Target, small ribosomal subunit protein bS6 from a Eubacteriaceae bacterium: MKAYETIFVLTPTSEEARIKEYIERISEIITSGGGSITEVNEWGKKRLAYEIAKKYKEGYFVLITFTADAKVLQELTRVYGITEDVLRHIIVEKQS

Starting binder, a nanobody: QVQLQESGGGLVQAGGSLRLSCAASGRISSDADYAWFRQTPGKEREFVAAILGDGDMTLYADSVKGRLTISRGNAKNTVSLQMNVLKPDDTAVYYCAAIEMIRGVLYTYWGQGTQVTVSS

Modelled complex:
Amino acid sequence: MKAYETIFVLTPTSEEARIKEYIERISEIITSGGGSITEVNEWGKKRLAYEIAKKYKEGYFVLITFTADAKVLQELTRVYGITEDVLRHIIVEKQS
Amino acid sequence: QVQLQESGGGLVQAGGSLRLSCAASGRISSDADYAWFRQTPGKEREFVAAILGDGDMTLYADSVKGRLTISRGNAKNTVSLQMNVLKPDDTAVYYCAAIEMIRGVLYTYWGQGTQVTVSS
């Protein structure tokens, strides 16, 4: 198990209930894979750089700090990639 | 293989400015993400800022909102962190990270850090 931080960006048109559902889905992938959630911070709507967000000028930002293994990271990356509401994501392995 | 070198740290008075740089050497994807973290003694590293992929999206921690700016540097595989209106609370070792995904495997590369000290 290693420590990670992920930030993902949802479309700004997502309703509050859908945002909560997605946060719960990500959290369950982590915990069901034997990881643990350290912190969930909803940073909310923020402006995007104008070039990458040609369709969207804002995004809904969520930061999650967690522990996980490689299988969890592969599943997170897979889920991020197939979820149409996820505009962007980053996962960083924290150095202890 | 990939190595990161931070520079630009130092001592500055509160309200002052510093510009940090991070250069990646070795073979790294042009789509790599870059991030800055900082660490004070006795605490875990905390996220400061990131610039994703081709440099189109930036992300910032709430604690630095409006005072710090991450951008691509002039040199290839270089990122910068412009730090304005510095406060004593910004005193920390600042670390650069580069992140790439190769065939579904996440690789994170860390620099050695550069000290920033903000005096009152």

The site is a sheet face carrying the target's Ile7, Phe61 and Arg88 to Glu93, bordered by a loop around Tyr50 and by helical Leu73 and Thr77. Numbering runs sequentially along each chain, without an antibody scheme. All structures and outcomes are model predictions, and experiments might disagree. Replacements are always in the nanobody, and each candidate is compared with the running best, initially the starting sequence.

Does Asp33Trp + Met57Leu weaken binding?

Result: Yes, predicted binding is much weaker. Originally, CDR1's Asp33 lies against the target's Ile90, and CDR2's Met57 against its Leu48, Ile52 and Arg88. The candidate cannot be placed reliably, so neither replacement can be singled out.

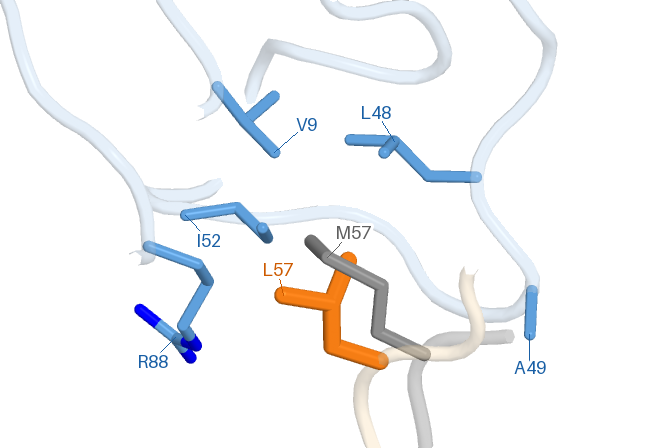
Met57Leu near the target's Leu48, Ile52 and Arg88, with the old side chain gray, the new one orange and target residues blue. Dashes in these pictures mark polar contacts in a single prediction; the discussion ignores those that don't recur across predictions.

Does Asp54Glu make a better binder?

Result: No, it is predicted to be no different. Both acids only graze the target's Arg88 from CDR2, so the extra methylene appears to add nothing.

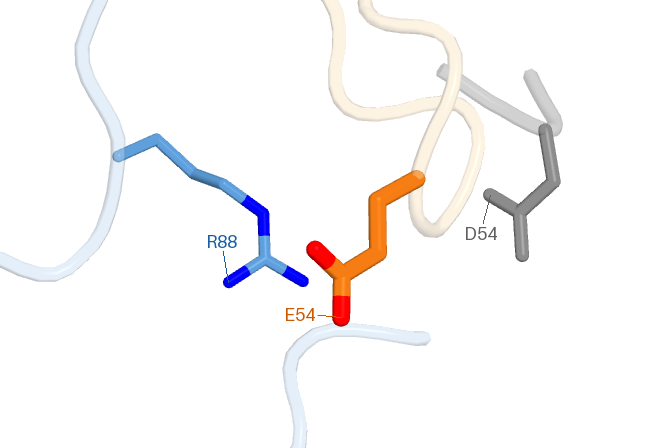
Asp54Glu beside the target's Arg88, with the old binder overlaid on the new pose.

Does Leu52Trp tighten or loosen binding?

Result: Seemingly neither, in the model. Tryptophan keeps this CDR2 leucine's contacts with the target's Arg88 and Ile90 and adds His89, hydrogen bonding to its backbone. The added contact brings no evident benefit, and leucine stays.

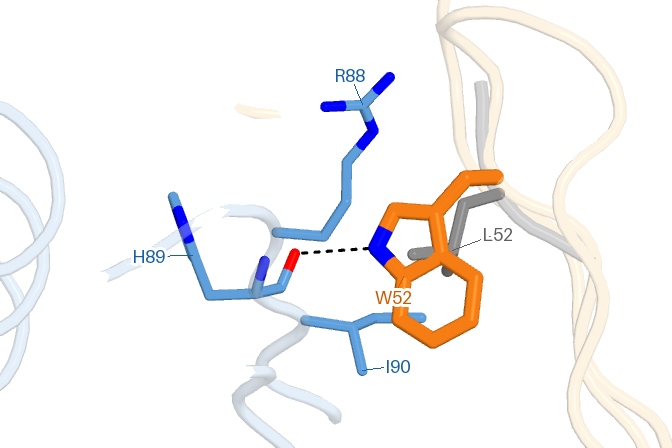
Leu52Trp with the target's Arg88, His89 and Ile90.

Is Met57Phe + Thr58Leu worth pursuing?

Result: Yes, it is predicted to bind far better and becomes the running best. Phenylalanine meets the same target residues as methionine: Leu48, Ile52 and Arg88. Leu58 reaches the target's Ala49 and Tyr50, where threonine had no lasting partner. A rigid ring and added nonpolar surface plausibly suit this loop, though the credit cannot be divided.

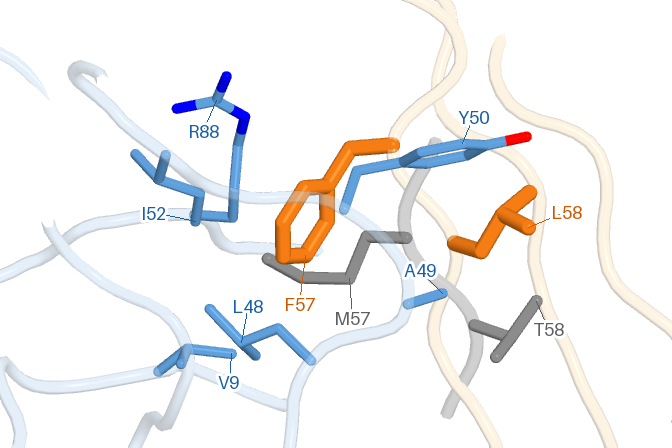
Met57Phe + Thr58Leu among the target's Leu48, Ala49, Tyr50, Ile52 and Arg88.

How does affinity respond to Asp54Glu on this background?

Result: Predicted affinity holds steady. Asp54 now forms a salt bridge with the target's Arg88, and glutamate preserves it while resting against the arginine. Either length seems to serve, so aspartate stays.

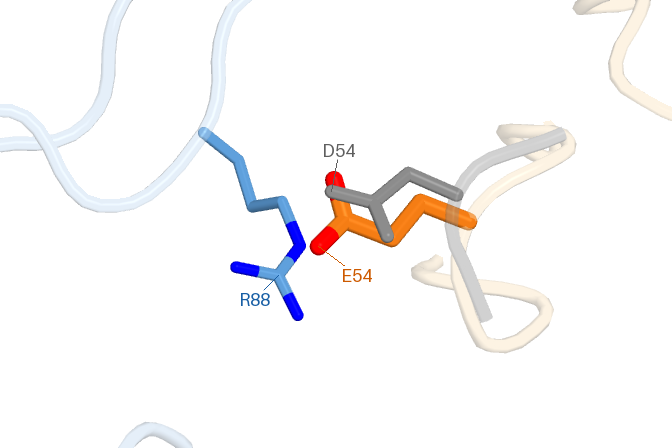
Asp54Glu next to the target's Arg88.

Does Asp33Trp alone weaken binding?

Result: Yes, severely, according to the prediction. Aspartate sits against the target's Ile90, whereas with tryptophan no dependable binding arrangement emerges. The indole may be too bulky here, which could also account for the first candidate.

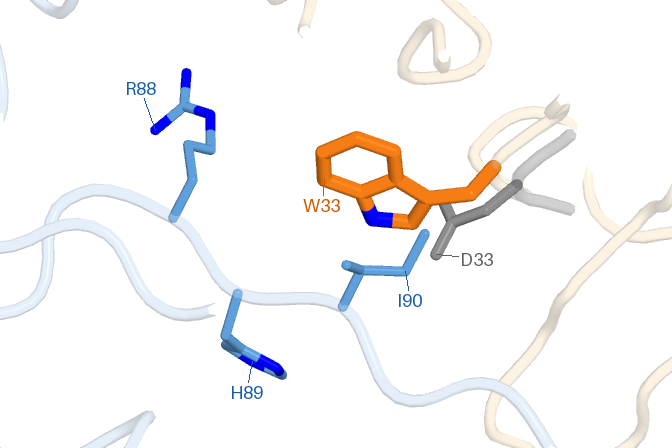
Asp33Trp near the target's Arg88, His89 and Ile90.

Does Met101Tyr make a better binder?

Result: Yes, predicted binding improves, and this becomes the running best. Both side chains reach from CDR3 to the target's Thr77. The ring may fit the helix surface better, but the unchanged partner leaves the gain unexplained.

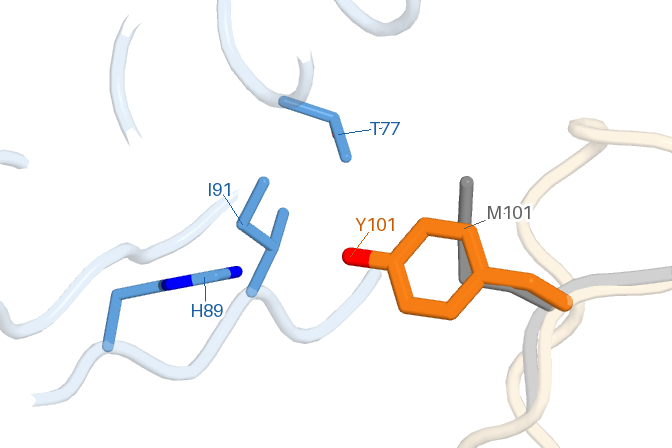
Met101Tyr with the target's Thr77, His89 and Ile91.

Does Gly55Phe + Asp56Phe tighten or loosen binding?

Result: It loosens considerably in the model. Phe56 leans on the target's Tyr50, which aspartate only brushed, but Phe55 finds no regular partner. The binder's backbone hydrogen bonds from positions 55 and 57 to Tyr50 disappear, suggesting that the paired rings distort this CDR2 turn.

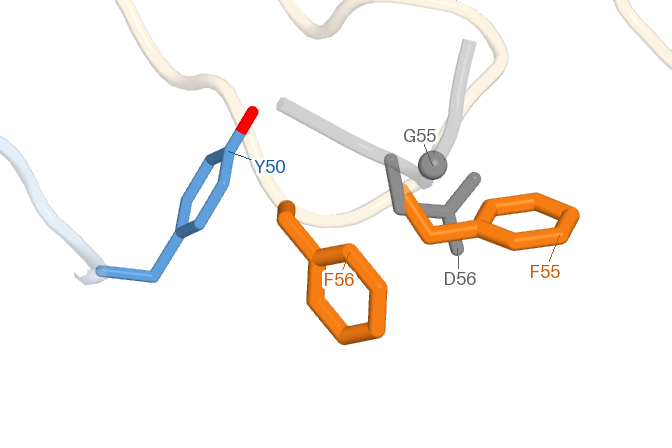
Gly55Phe + Asp56Phe beside the target's Tyr50.

Is Gly55Leu + Leu106Asn worth pursuing?

Result: No, it is predicted to bind worse. Position 55 loses its backbone bond to the target's Tyr50 and only skims Arg88. In CDR3, Leu106 nestles among the target's Tyr4, Leu73 and Ile91, while asparagine offers just a hydrogen bond to the Ile91 backbone. Giving up that hydrophobic contact is probably costly, but either replacement could be responsible.

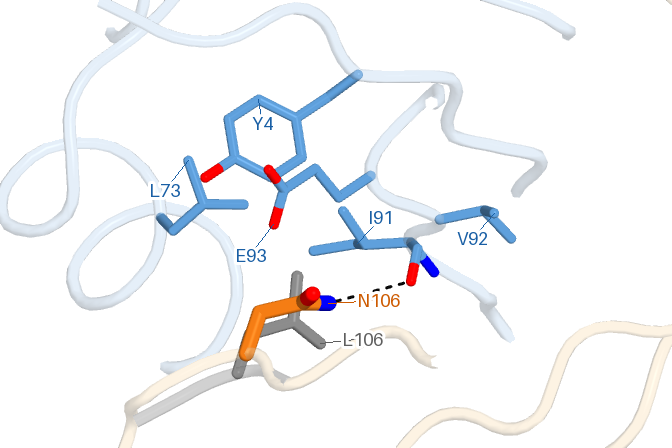
Leu106Asn with the target's Tyr4, Leu73 and Ile91.

How does affinity respond to Leu59Met?

Result: Predicted affinity rises, giving a new running best. Leucine at this CDR2 position touches the target's Phe61, while methionine also reaches Ile7, His89 and Ile90. Its longer, flexible chain probably molds to the sheet better. The binder's Phe57 also gains contact with Phe61, though it loses its backbone bond to Tyr50.

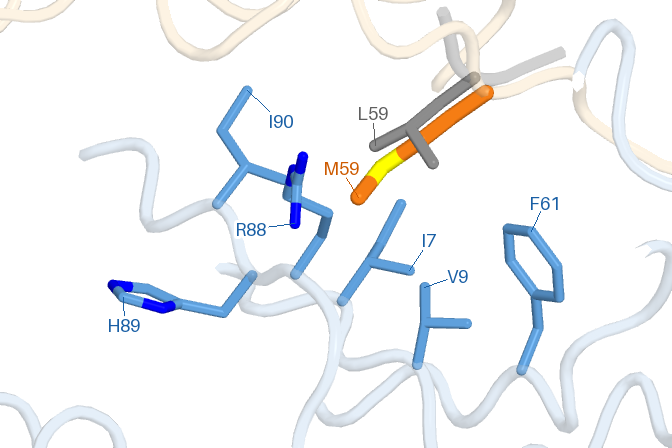
Leu59Met among the target's Ile7, Phe61, His89 and Ile90.

Does Phe57Tyr weaken binding?

Result: Yes, predicted binding is far weaker. Phenylalanine is surrounded by the target's Val9, Leu48, Ile52, Phe61 and Arg88, and tyrosine retains only Ile52 and Arg88. The largely nonpolar pocket probably accommodates a hydroxyl poorly. Framework contacts with the target's Glu5 and Lys94 also vanish.

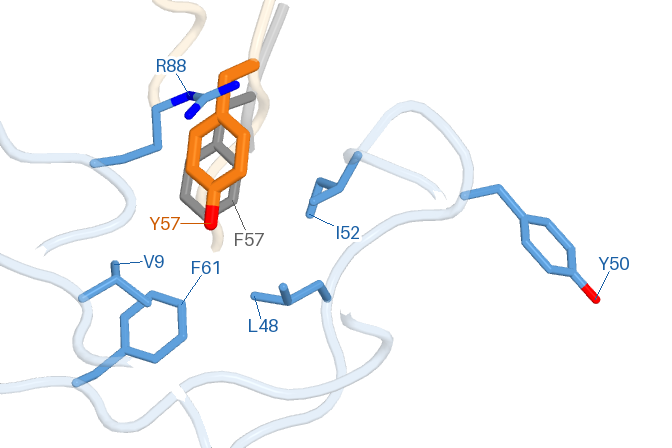
Phe57Tyr with the target's Val9, Leu48, Ile52, Phe61 and Arg88.

Does Leu52Trp + Tyr101Trp make a better binder?

Result: No, a much worse one is predicted. Trp52 again adds its bond to the target's His89 backbone. Trp101 presses on the target's Leu73 and Thr77, where tyrosine now makes only light contact with Thr77, His89 and Ile91. Framework contacts with Glu5 and Lys94 are lost. The earlier tolerance of Trp52 casts suspicion on Trp101, although the background has since changed.

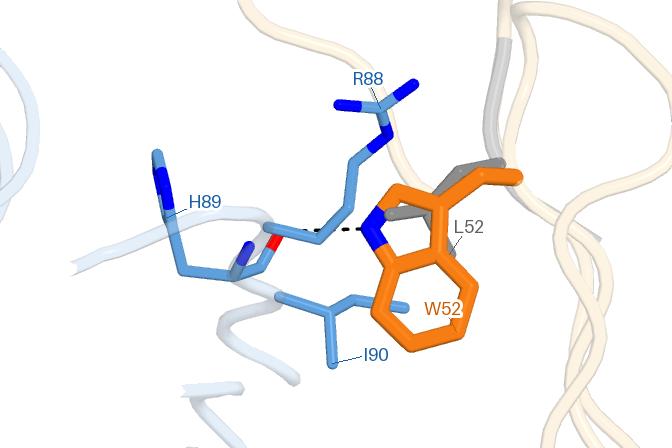
Leu52Trp against the target's Arg88, His89 and Ile90.

Does Met59Trp + Tyr101Leu tighten or loosen binding?

Result: Modelled binding loosens sharply. Trp59 adds the target's Val9 to methionine's partners, and Leu101 settles against Thr77. Elsewhere, the binder's Asp33 leaves Ile90 and its Phe37 leaves Glu5 and Lys94, though a salt bridge to Lys94 appears. The indole might shift the binder on the sheet, but losing tyrosine could matter too.

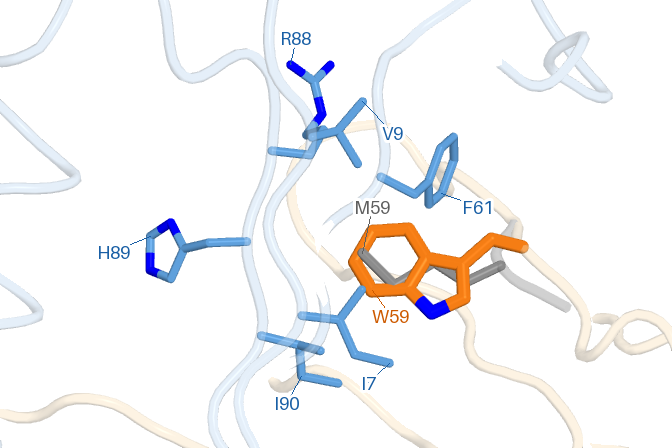
Met59Trp among the target's Ile7, Val9, Phe61, His89 and Ile90.

Is Asp56Ser worth pursuing?

Result: No, it is expected to bind worse. The backbone of Asp56 hydrogen bonds to the target's Tyr50, while serine only grazes Tyr50 and Arg88. The binder's Leu52 also slips off Ile90. Since the lost bond comes from the backbone, aspartate may help indirectly by shaping the turn.

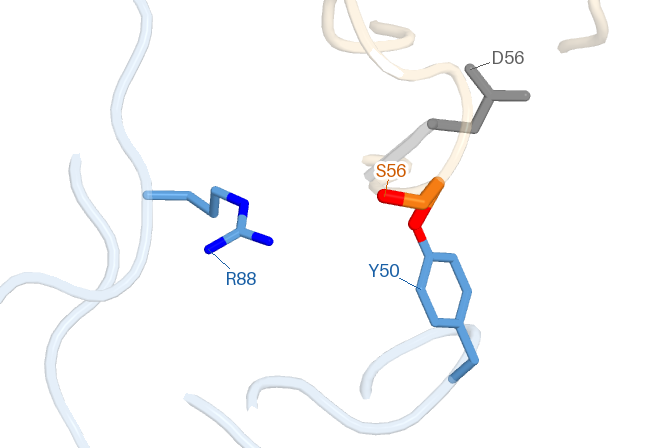
Asp56Ser near the target's Tyr50 and Arg88.

How does affinity respond to Asp56Phe + Phe57Tyr?

Result: Predicted affinity falls steeply. Phe56 gives up the backbone bond to the target's Tyr50 and just brushes Ala49, while position 57 loses Leu48 and Phe61. The binder's Lys65 also approaches the like-charged target Lys46. Tyr57 alone causes a large drop, so the share due to Phe56 is unclear.

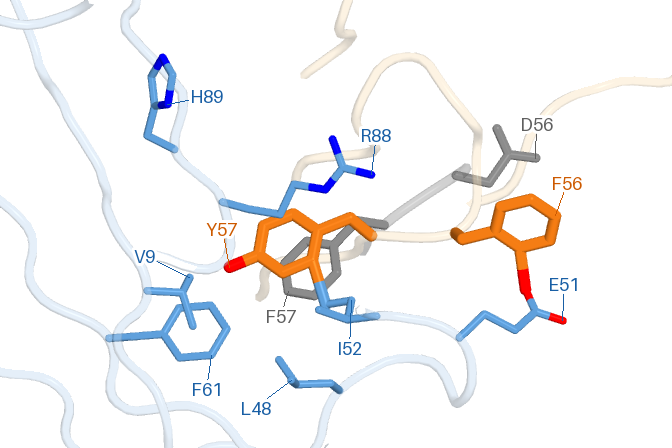
Asp56Phe + Phe57Tyr with the target's Val9, Leu48, Ile52, Phe61 and Arg88.

Does Asp54Ser + Gly55Thr weaken binding?

Result: No, predicted binding is essentially unchanged, and the pair is not kept. Serine gives up the salt bridge and other contacts with the target's Arg88. Threonine loses glycine's bond to Tyr50 but rests against Arg88, perhaps compensating. Neither the acid nor the glycine appears indispensable.

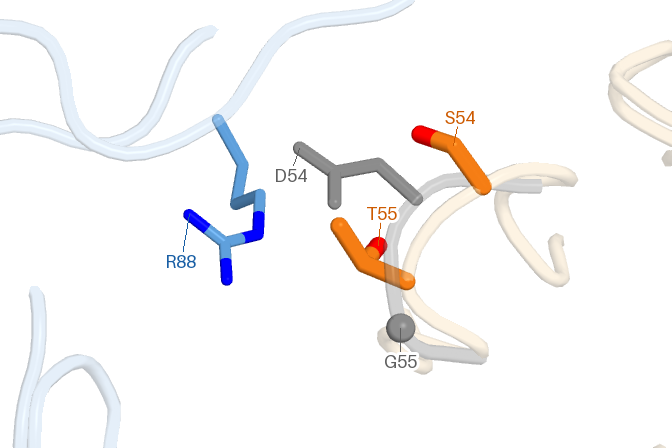
Asp54Ser + Gly55Thr beside the target's Arg88.

The overall best carries Met57Phe + Thr58Leu + Leu59Met + Met101Tyr. It has a confidently modelled interface and is predicted to bind far better than the start.

Final sequence: QVQLQESGGGLVQAGGSLRLSCAASGRISSDADYAWFRQTPGKEREFVAAILGDGDFLMYADSVKGRLTISRGNAKNTVSLQMNVLKPDDTAVYYCAAIEYIRGVLYTYWGQGTQVTVSS

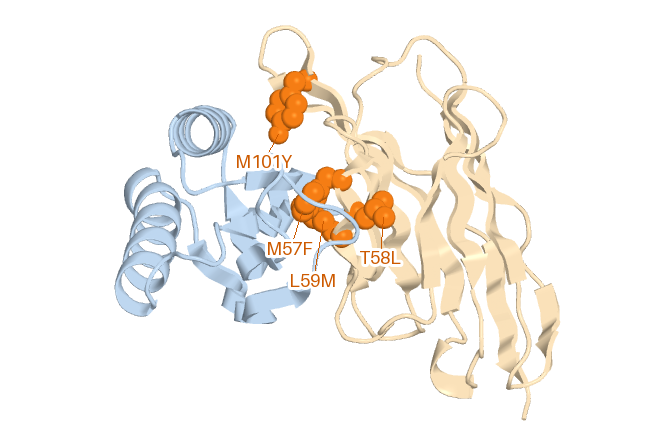
The final complex, with the target pale blue, the binder pale orange and side chains that differ from the start as orange spheres.

For this target, the predictions favor well-fitted nonpolar side chains in CDR2. Binder position 57 suits phenylalanine, in the pocket around the target's Val9, Leu48, Ile52 and Phe61, and position 59 suits flexible methionine over Ile7, Phe61, His89 and Ile90. Leu58 accompanies Phe57, although its own value is unproven. Aspartate is preferred to serine at 56, beside the target's Tyr50, and tyrosine to methionine at 101, near its Thr77. Positions 52 and 54 appear more forgiving.

The modelled interface also rests on the binder's Leu106 against the target's Tyr4, Leu73 and Ile91, which argues for keeping it hydrophobic. Though never varied, the binder's Phe37, Phe47, Ile99 and Trp110 cover the sheet, and its Asp62 pairs with the target's Lys46.

The predictions argue most clearly against tryptophan at 33 and a hydroxyl on the ring at 57. Paired phenylalanines at 55 and 56 also fare badly, as does tryptophan at 59 or 101, though only in combinations. Extra bulk or a new hydrogen bond does not by itself improve predicted binding.